Target, the archaeal DNA-directed RNA polymerase subunit Rpo6: MHRTVVEKSKEGFEKPSKKISIGPPRLTKYEKARIVGARALQISMGAPILVKLPENIKDPVEIALYELEKGVLPITVRRKLPDGTYQDIPLKWLLEKSE

Starting binder, a nanobody: QVQLVETGGGLVQPGGSLRLSCTASGFSFSSSEMNWVRQAPGKGLEWLSGISGDGSDTYYADSVKGRFTISRDNAKNTLYLQMNSLQPDDTAVYFCAKLMVIIKSPPGLDSDPDYWGQGTQVTVSS

Here is the predicted structure of the unmutated complex.
């Protein structure tokens, strides 16, 4: 079991949740585009880079993609249904990793 | 003004199939991730399936994986759900939706409006 949903407690203790109840157990293409776009804008405005970059990566969109792949972005994704119910999912639980 | 109109519901016997359609207007359909959700009698909404704007990625809830197939035709601004092997507990109102996703990244939020249709009734009964 390589991916679990983490239920984040208010006082910093995290316990894994067994499932994601809204949407798939991974980042969708749309969610990825939204995250990368938002982060690239922050980077273009001077935000500090959260990882050590290879020499060939300097475009803000490429930097944001690299940060996403490294799992360092402090982001929560909220998925909502039309009746107002929602789930807050830490980004790291939606990432697929391959070595 | 945004419209999403679902069609293709009806009464079907257990084991049967239906194909739902959803015609979209008033927003950029081809750039939008689209979803099917349903509401069974007396229950809340259940997410079933999603598809990327260009159709290259599809997503399914475990409850429908292998039985339902989502697809889209961007030239016709239409979303589809092919439902096979229907069972009585698939009885529900089915909605086509562009769902809201909120990206919470300090210090701000990045959100997008949601849209949904009136729904189409699917009844699976002998």
């Amino acid at each position: 079991m390589h991916r679990t949903v983490v239920e984040k407690s208010k006082e910093g203790f995290e316990k894994p949740s067994k499932k994601i109840s809204i949407g798939p157990p991974r980042l969708t293409k749309y969610e990825k585009a939204r995250i990368v776009g938002a982060r690239a804008l922050q980077i273009s405005m001077g935000a500090p880079i959260l990882v050590k970059l290879p020499e060939n990566i300097k475009d803000p969109v490429e930097i944001a993609l690299y940060e996403l792949e490294k799992g360092v972005l402090p982001i929560t994704v909220r998925r909502k249904l039309p009746d107002g119910t929602y789930q807050d999912i830490p980004l790291k639980w939606l990432l697929e990793k391959s070595e | 003004q945004v419209q999403l109109v679902e069609t293709g519901g009806g009464l079907v016997q257990p084991g049967g199939s239906l194909r739902l359609s959803c015609t979209a207007s008033g927003f950029s359909f081809s750039s939008s991730e689209m979803n099917w959700v349903r509401q069974a009698p007396g229950k809340g909404l259940e997410w079933l399936s999603g598809i990327s704007g260009d159709g290259s990625d599809t997503y399914y809830a475990d409850s429908v994986k292998g039985r339902f197939t989502i697809s889209r035709d961007n030239a016709k601004n239409t979303l589809y759900l092919q439902m096979n092997s229907l069972q009585p507990d698939d009885t529900a109102v089915y909605f086509c939706a562009k769902l809201m996703v909120i990206i919470k990244s300090p210090p701000g939020l990045d959100s997008d409006p949601d849209y949904w249709g009136q729904g189409t009734q699917v009844t699976v009964s002998s």

The site spans helices, strands and loops of Rpo6. The binder's CDR3 pairs backbone to backbone with target Thr76, Arg78 and Lys80, and also meets the target helix bearing Tyr30 and Arg34. CDR1 and CDR2 gather around target Thr28 and Lys29, while framework residues cover loops around target Pro24 and Pro82. Numbering is sequential along each chain and follows no antibody scheme. All structures and outcomes here come from computation, not measurement.

The first candidate is S111P in CDR3, where the serine only grazes target Arg34. It is probably a better binder, by prediction, and becomes the working design. Proline makes just as little contact. Binder Lys104 now rests against target Arg78, while binder Val101 loses a backbone hydrogen bond, and binder Asp110 a salt bridge, to target Arg34. These contacts do not explain the gain; proline may stiffen the loop in a useful shape.

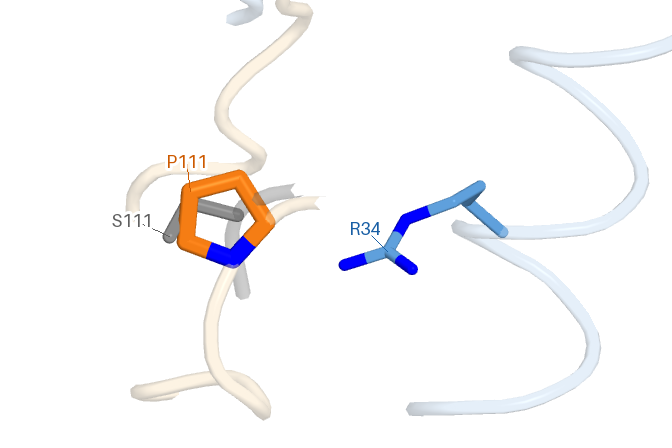
S111P beside target Arg34, with the old side chain gray, the new one orange and the target blue. Here and below, any dashes link polar atoms that lie close in one sampled model; the text counts only contacts that most of the models share.

I103M changes a CDR3 isoleucine lying against target Arg34, Ile35 and Val77. It makes for a worse predicted binder and is dropped. Methionine keeps the latter two contacts but loses Arg34, suggesting that a compact, branched side chain fits better between helix and strand.

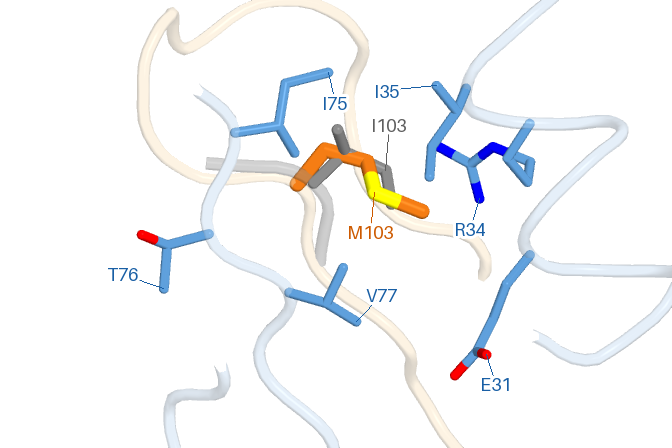
I103M among target Arg34, Ile35 and Val77.

L99D replaces the CDR3 leucine that covers target Leu81 and Pro82. With it in place, the binder is predicted to fall far short of the working design. No reliable pose emerges, but a charge against this nonpolar patch would likely shed water without compensation.

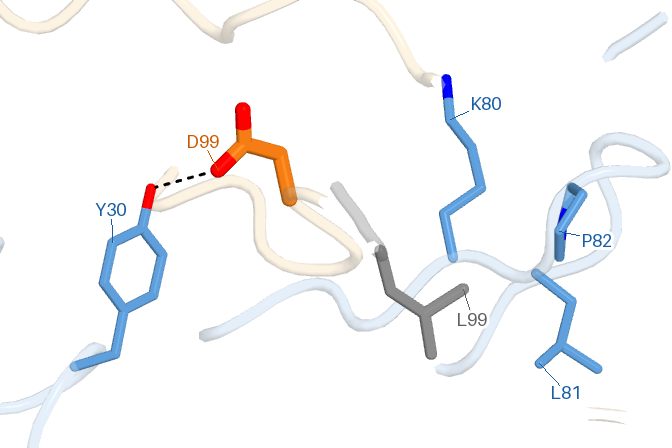
L99D near target Leu81 and Pro82.

E33Y, I102D and D112I come together. In CDR1, Glu33 hydrogen-bonds to target Thr28 and touches Tyr30. In CDR3, Ile102 pairs with target Arg78, and Asp112 bonds to target Tyr30 and Arg34. Modelled with the target, this candidate seems a far weaker binder. Its placement is uncertain, and the edits' effects cannot be separated here.

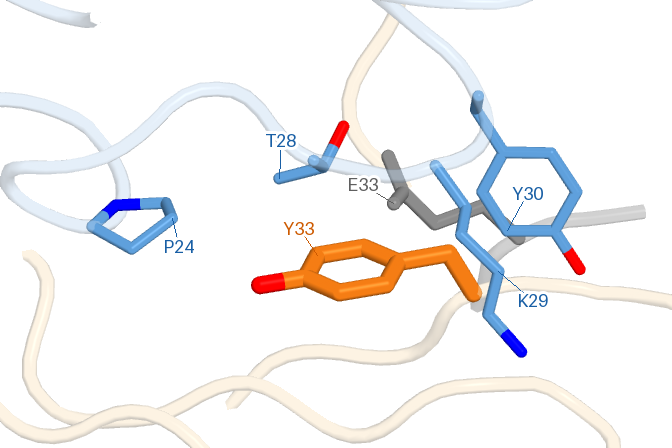
E33Y, one of the combined edits, near target Thr28 and Tyr30.

Next are D54S, D57Y and D114N. In CDR2, Asp54 forms a salt bridge with target Lys29 and Asp57 leans on it; CDR3 Asp114 skims target Pro82. Together the edits push predicted binding sharply downward. There is no dependable pose to inspect, though stripping negative charge from around the lysine may contribute.

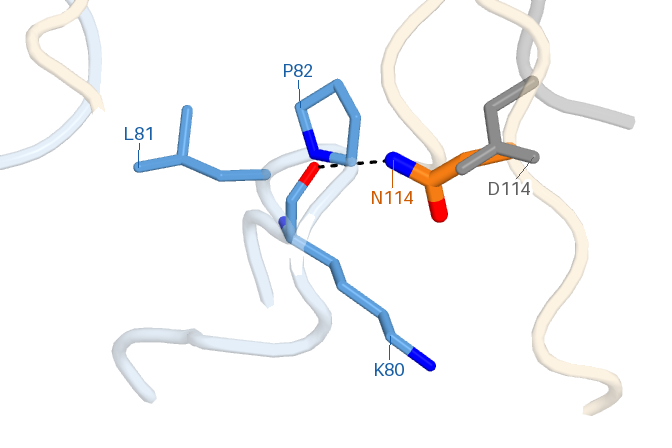
D114N near target Lys80, Leu81 and Pro82.

E33Y now stands alone, replacing the glutamate held against target Thr28 and Tyr30. The computed verdict is strongly destabilizing for binding, and the complex has no trustworthy arrangement. This edit thus suffices for a large loss, perhaps because the ring crowds the site and forfeits the hydrogen bond.

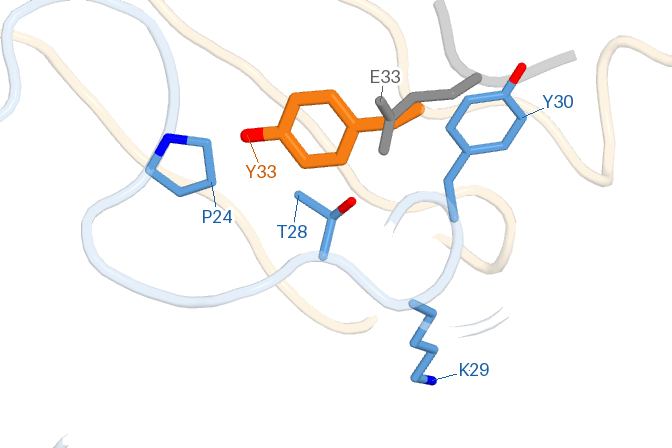
E33Y alone, with target Pro24, Thr28, Lys29 and Tyr30.

K104R alters a CDR3 lysine that pairs with the backbone of target Thr76 and forms a salt bridge with target Asp88, close to the target's positive Arg78. The prediction is a probably worse binder, so lysine stays. Arginine retains these contacts, and binder Leu109 adds a backbone hydrogen bond to target Arg34, leaving the decline unexplained.

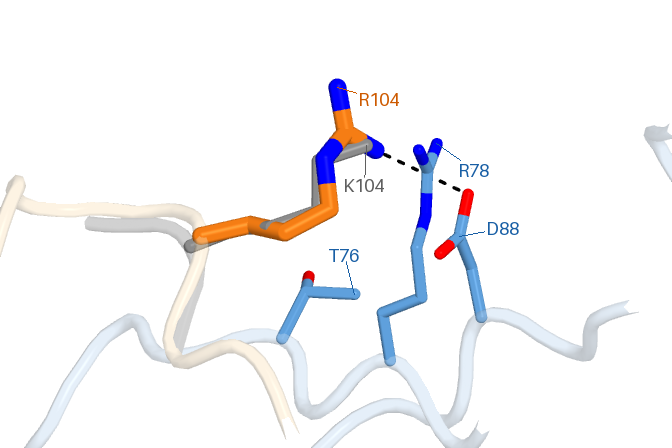
K104R with target Thr76, Arg78 and Asp88.

L99D, P111G and D112G all lie in CDR3. They remove the leucine on target Leu81 and Pro82, the proline near target Arg34, and the aspartate bonded to target Tyr30 and Arg34. The set makes for a far worse predicted binder, with no credible pose. L99D does comparable harm alone, so little can be inferred about the glycines.

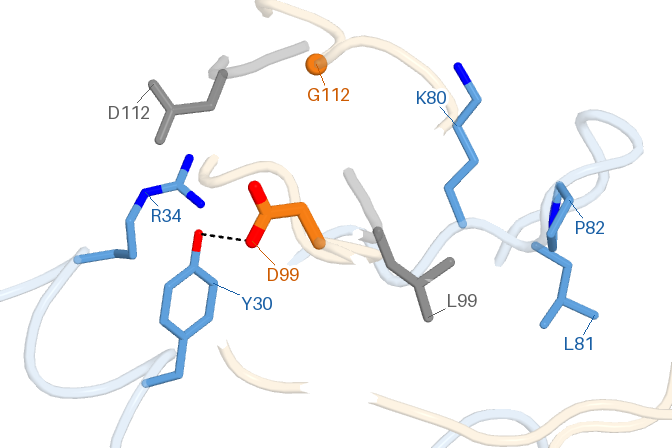
L99D and D112G with target Tyr30, Arg34, Leu81 and Pro82.

S56T, D57G and P111T change two CDR2 residues touching target Lys29, plus the proline near target Arg34. In the model, this candidate underperforms the working design. Binder Thr56 keeps the hydrogen bond to that lysine, but Gly57 hardly reaches it and binder Asp54 loses its salt bridge. Binder Val101 and Asp110 regain their bonds to target Arg34. Either a looser hold on the lysine or the missing proline could be responsible.

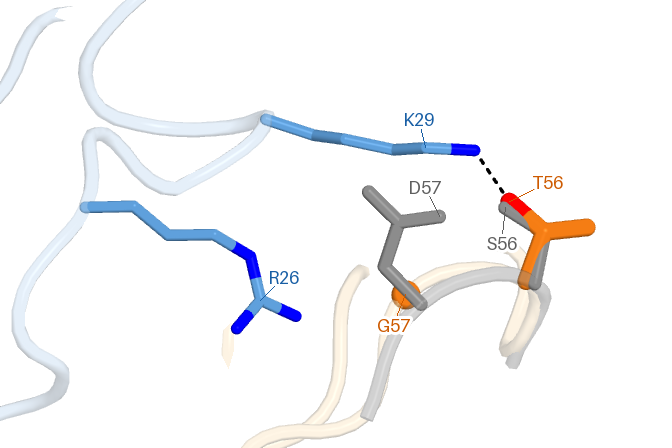
S56T and D57G beside target Arg26 and Lys29.

D57S, A97L and V101F follow. Binder Asp57 rests on target Lys29; in CDR3, Ala97 just reaches target Pro82 and Val101 sits against target Tyr30 and Glu31. The modelled candidate seems a much weaker binder and has no well-defined placement. Larger side chains may crowd the interface, but no single edit can be blamed.

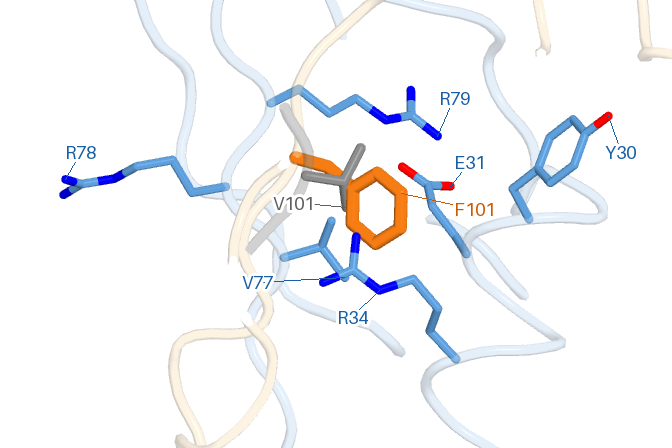
V101F among target Tyr30, Glu31, Arg34 and Arg79.

Y59D replaces a CDR2 tyrosine that spreads over target Pro24, Arg26 and Thr28 and hydrogen-bonds to the target's Lys29 backbone. It pushes predicted binding downward. Aspartate keeps the Pro24 contact and forms a salt bridge with Arg26, and binder Asp57 gains one with target Lys29. The new charge pairs apparently cannot replace the ring's broad coverage.

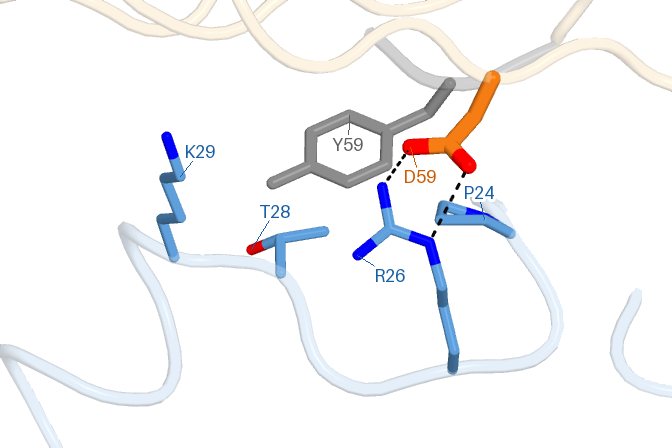
Y59D with target Pro24, Arg26, Thr28 and Lys29.

L99E puts glutamate in place of the leucine on target Leu81 and Pro82. It is computed to be strongly destabilizing for binding. Glutamate leaves that patch to hydrogen-bond with target Tyr30, and binder Met100 loses its packing against target Lys80. Both acids fare badly, which points to a need for nonpolar contact here.

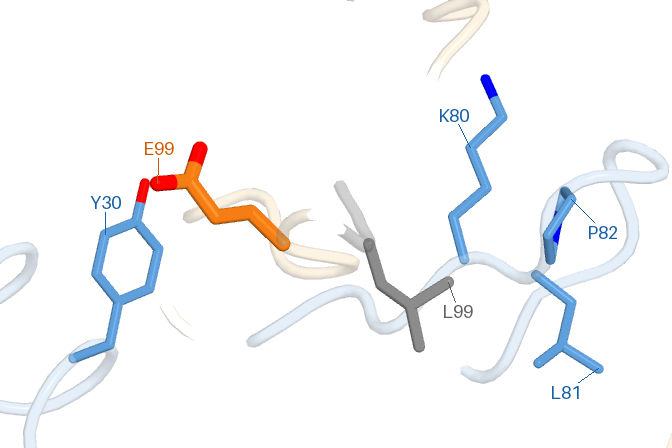
L99E with target Tyr30, Lys80, Leu81 and Pro82.

E33N, I102Q and P106N change the glutamate on target Thr28 and Tyr30, the isoleucine on target Arg78, and a CDR3 proline on target Ile75. The set is predicted to give a far worse binder. Binder Asn33 loses target Thr28, Gln102 keeps only its backbone pairing, and Asn106 merely brushes target Gln42. Each loss may contribute.

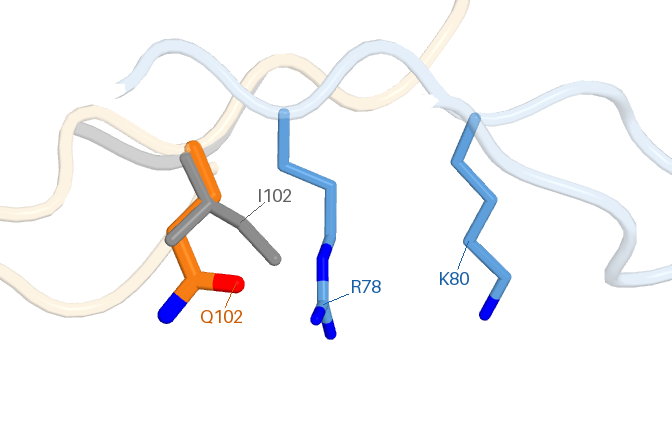
I102Q beside target Arg78 and Lys80.

D110Y changes a CDR3 aspartate whose only contact in the working design is a backbone hydrogen bond to target Arg34. It makes for a better predicted binder and joins S111P in the working design. Tyrosine keeps that bond, lies against target Ala38 and hydrogen-bonds to target Gln42, which binder Ser105 now engages too. Wider coverage of the helix plausibly outweighs some lost packing on target Val77 and Arg78.

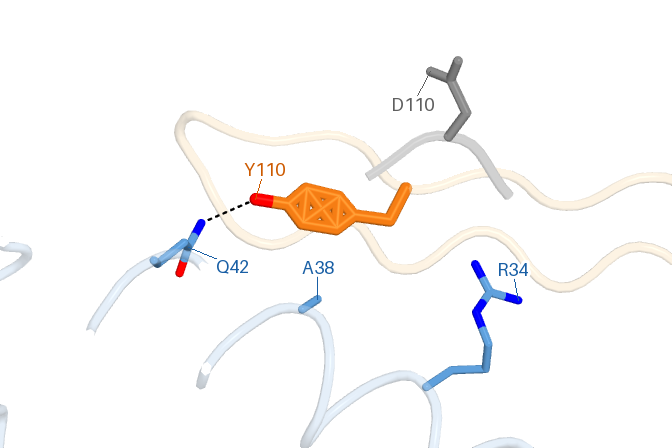
D110Y with target Arg34, Ala38 and Gln42, the old binder laid onto the new pose.

V101I, S105T and P107Y all fall in CDR3. Val101 meets target Tyr30, Glu31 and Arg34, Ser105 bonds to target Gln42 and touches Ile75, and Pro107 skims the same glutamine. With these in place, the binder is expected to outbind the working design, and all three are carried forward. Binder Ile101 trades target Glu31 for Arg79, Thr105 still meets target Gln42 and Ile75, and Tyr107 covers target Gln42 and Ala47. Binder Ile103 and Pro106 also settle against target Ile75 and Pro74, respectively. The broader packing probably helps, though the credit cannot be divided.

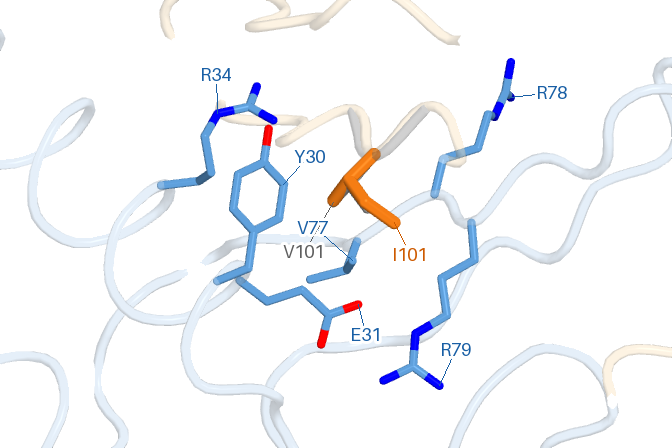
V101I among target Tyr30, Glu31, Arg34 and Arg79.

D112G replaces the CDR3 aspartate that hydrogen-bonds to target Tyr30 and forms a salt bridge with target Arg34. The modelled variant seems about the same as a binder, so the working design keeps aspartate. Glycine scarcely reaches that arginine, while binder Asp57 and Ile101 pick up contacts with target Lys29 and Glu31. The lost bonds may do little more than repay the cost of taking a charge out of water.

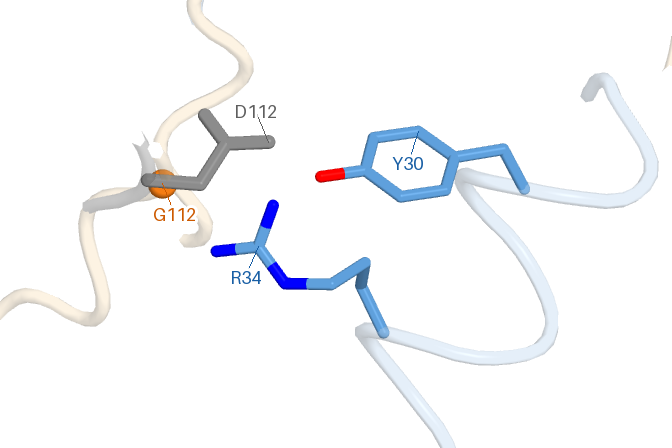
D112G beside target Tyr30 and Arg34.

The best design overall carries V101I, S105T, P107Y, D110Y and S111P. It is predicted to bind far better than the start, and its interface is modelled with confidence.

Final binder: QVQLVETGGGLVQPGGSLRLSCTASGFSFSSSEMNWVRQAPGKGLEWLSGISGDGSDTYYADSVKGRFTISRDNAKNTLYLQMNSLQPDDTAVYFCAKLMIIIKTPYGLYPDPDYWGQGTQVTVSS

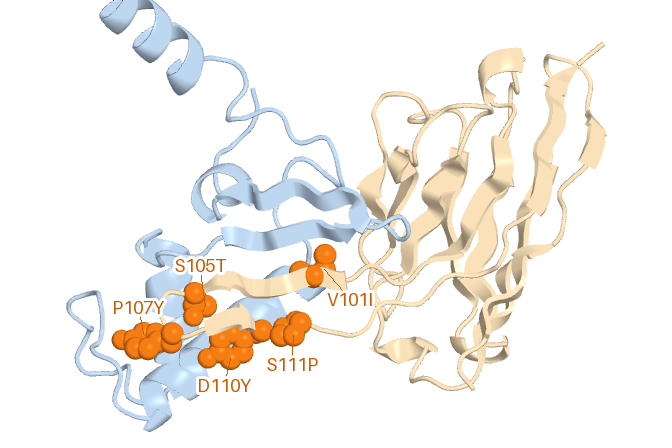
The final complex, with the target pale blue, the binder pale orange and the side chains that differ from the start as orange spheres.

Against Rpo6, the predictions favor a CDR3 that runs alongside the target strand from Thr76 to Lys80, with nonpolar Leu99 on target Leu81 and Pro82, branched aliphatic side chains at binder positions 101 to 103, and Lys104 facing target Asp88. Further along the loop they favor tyrosine at 110, reaching target Ala38 and Gln42, and proline at 111. Binder Ile101, Thr105 and Tyr107 are supported as a set, whereas Asp112 appears dispensable despite its bonds. Outside CDR3, they favor keeping Glu33 on target Thr28, the ring of Tyr59 across the loop around target Pro24, and acidic CDR2 residues around target Lys29. The clearest things to avoid are an acid at binder position 99 and tyrosine at 33, followed by aspartate at 59, methionine at 103 and arginine at 104.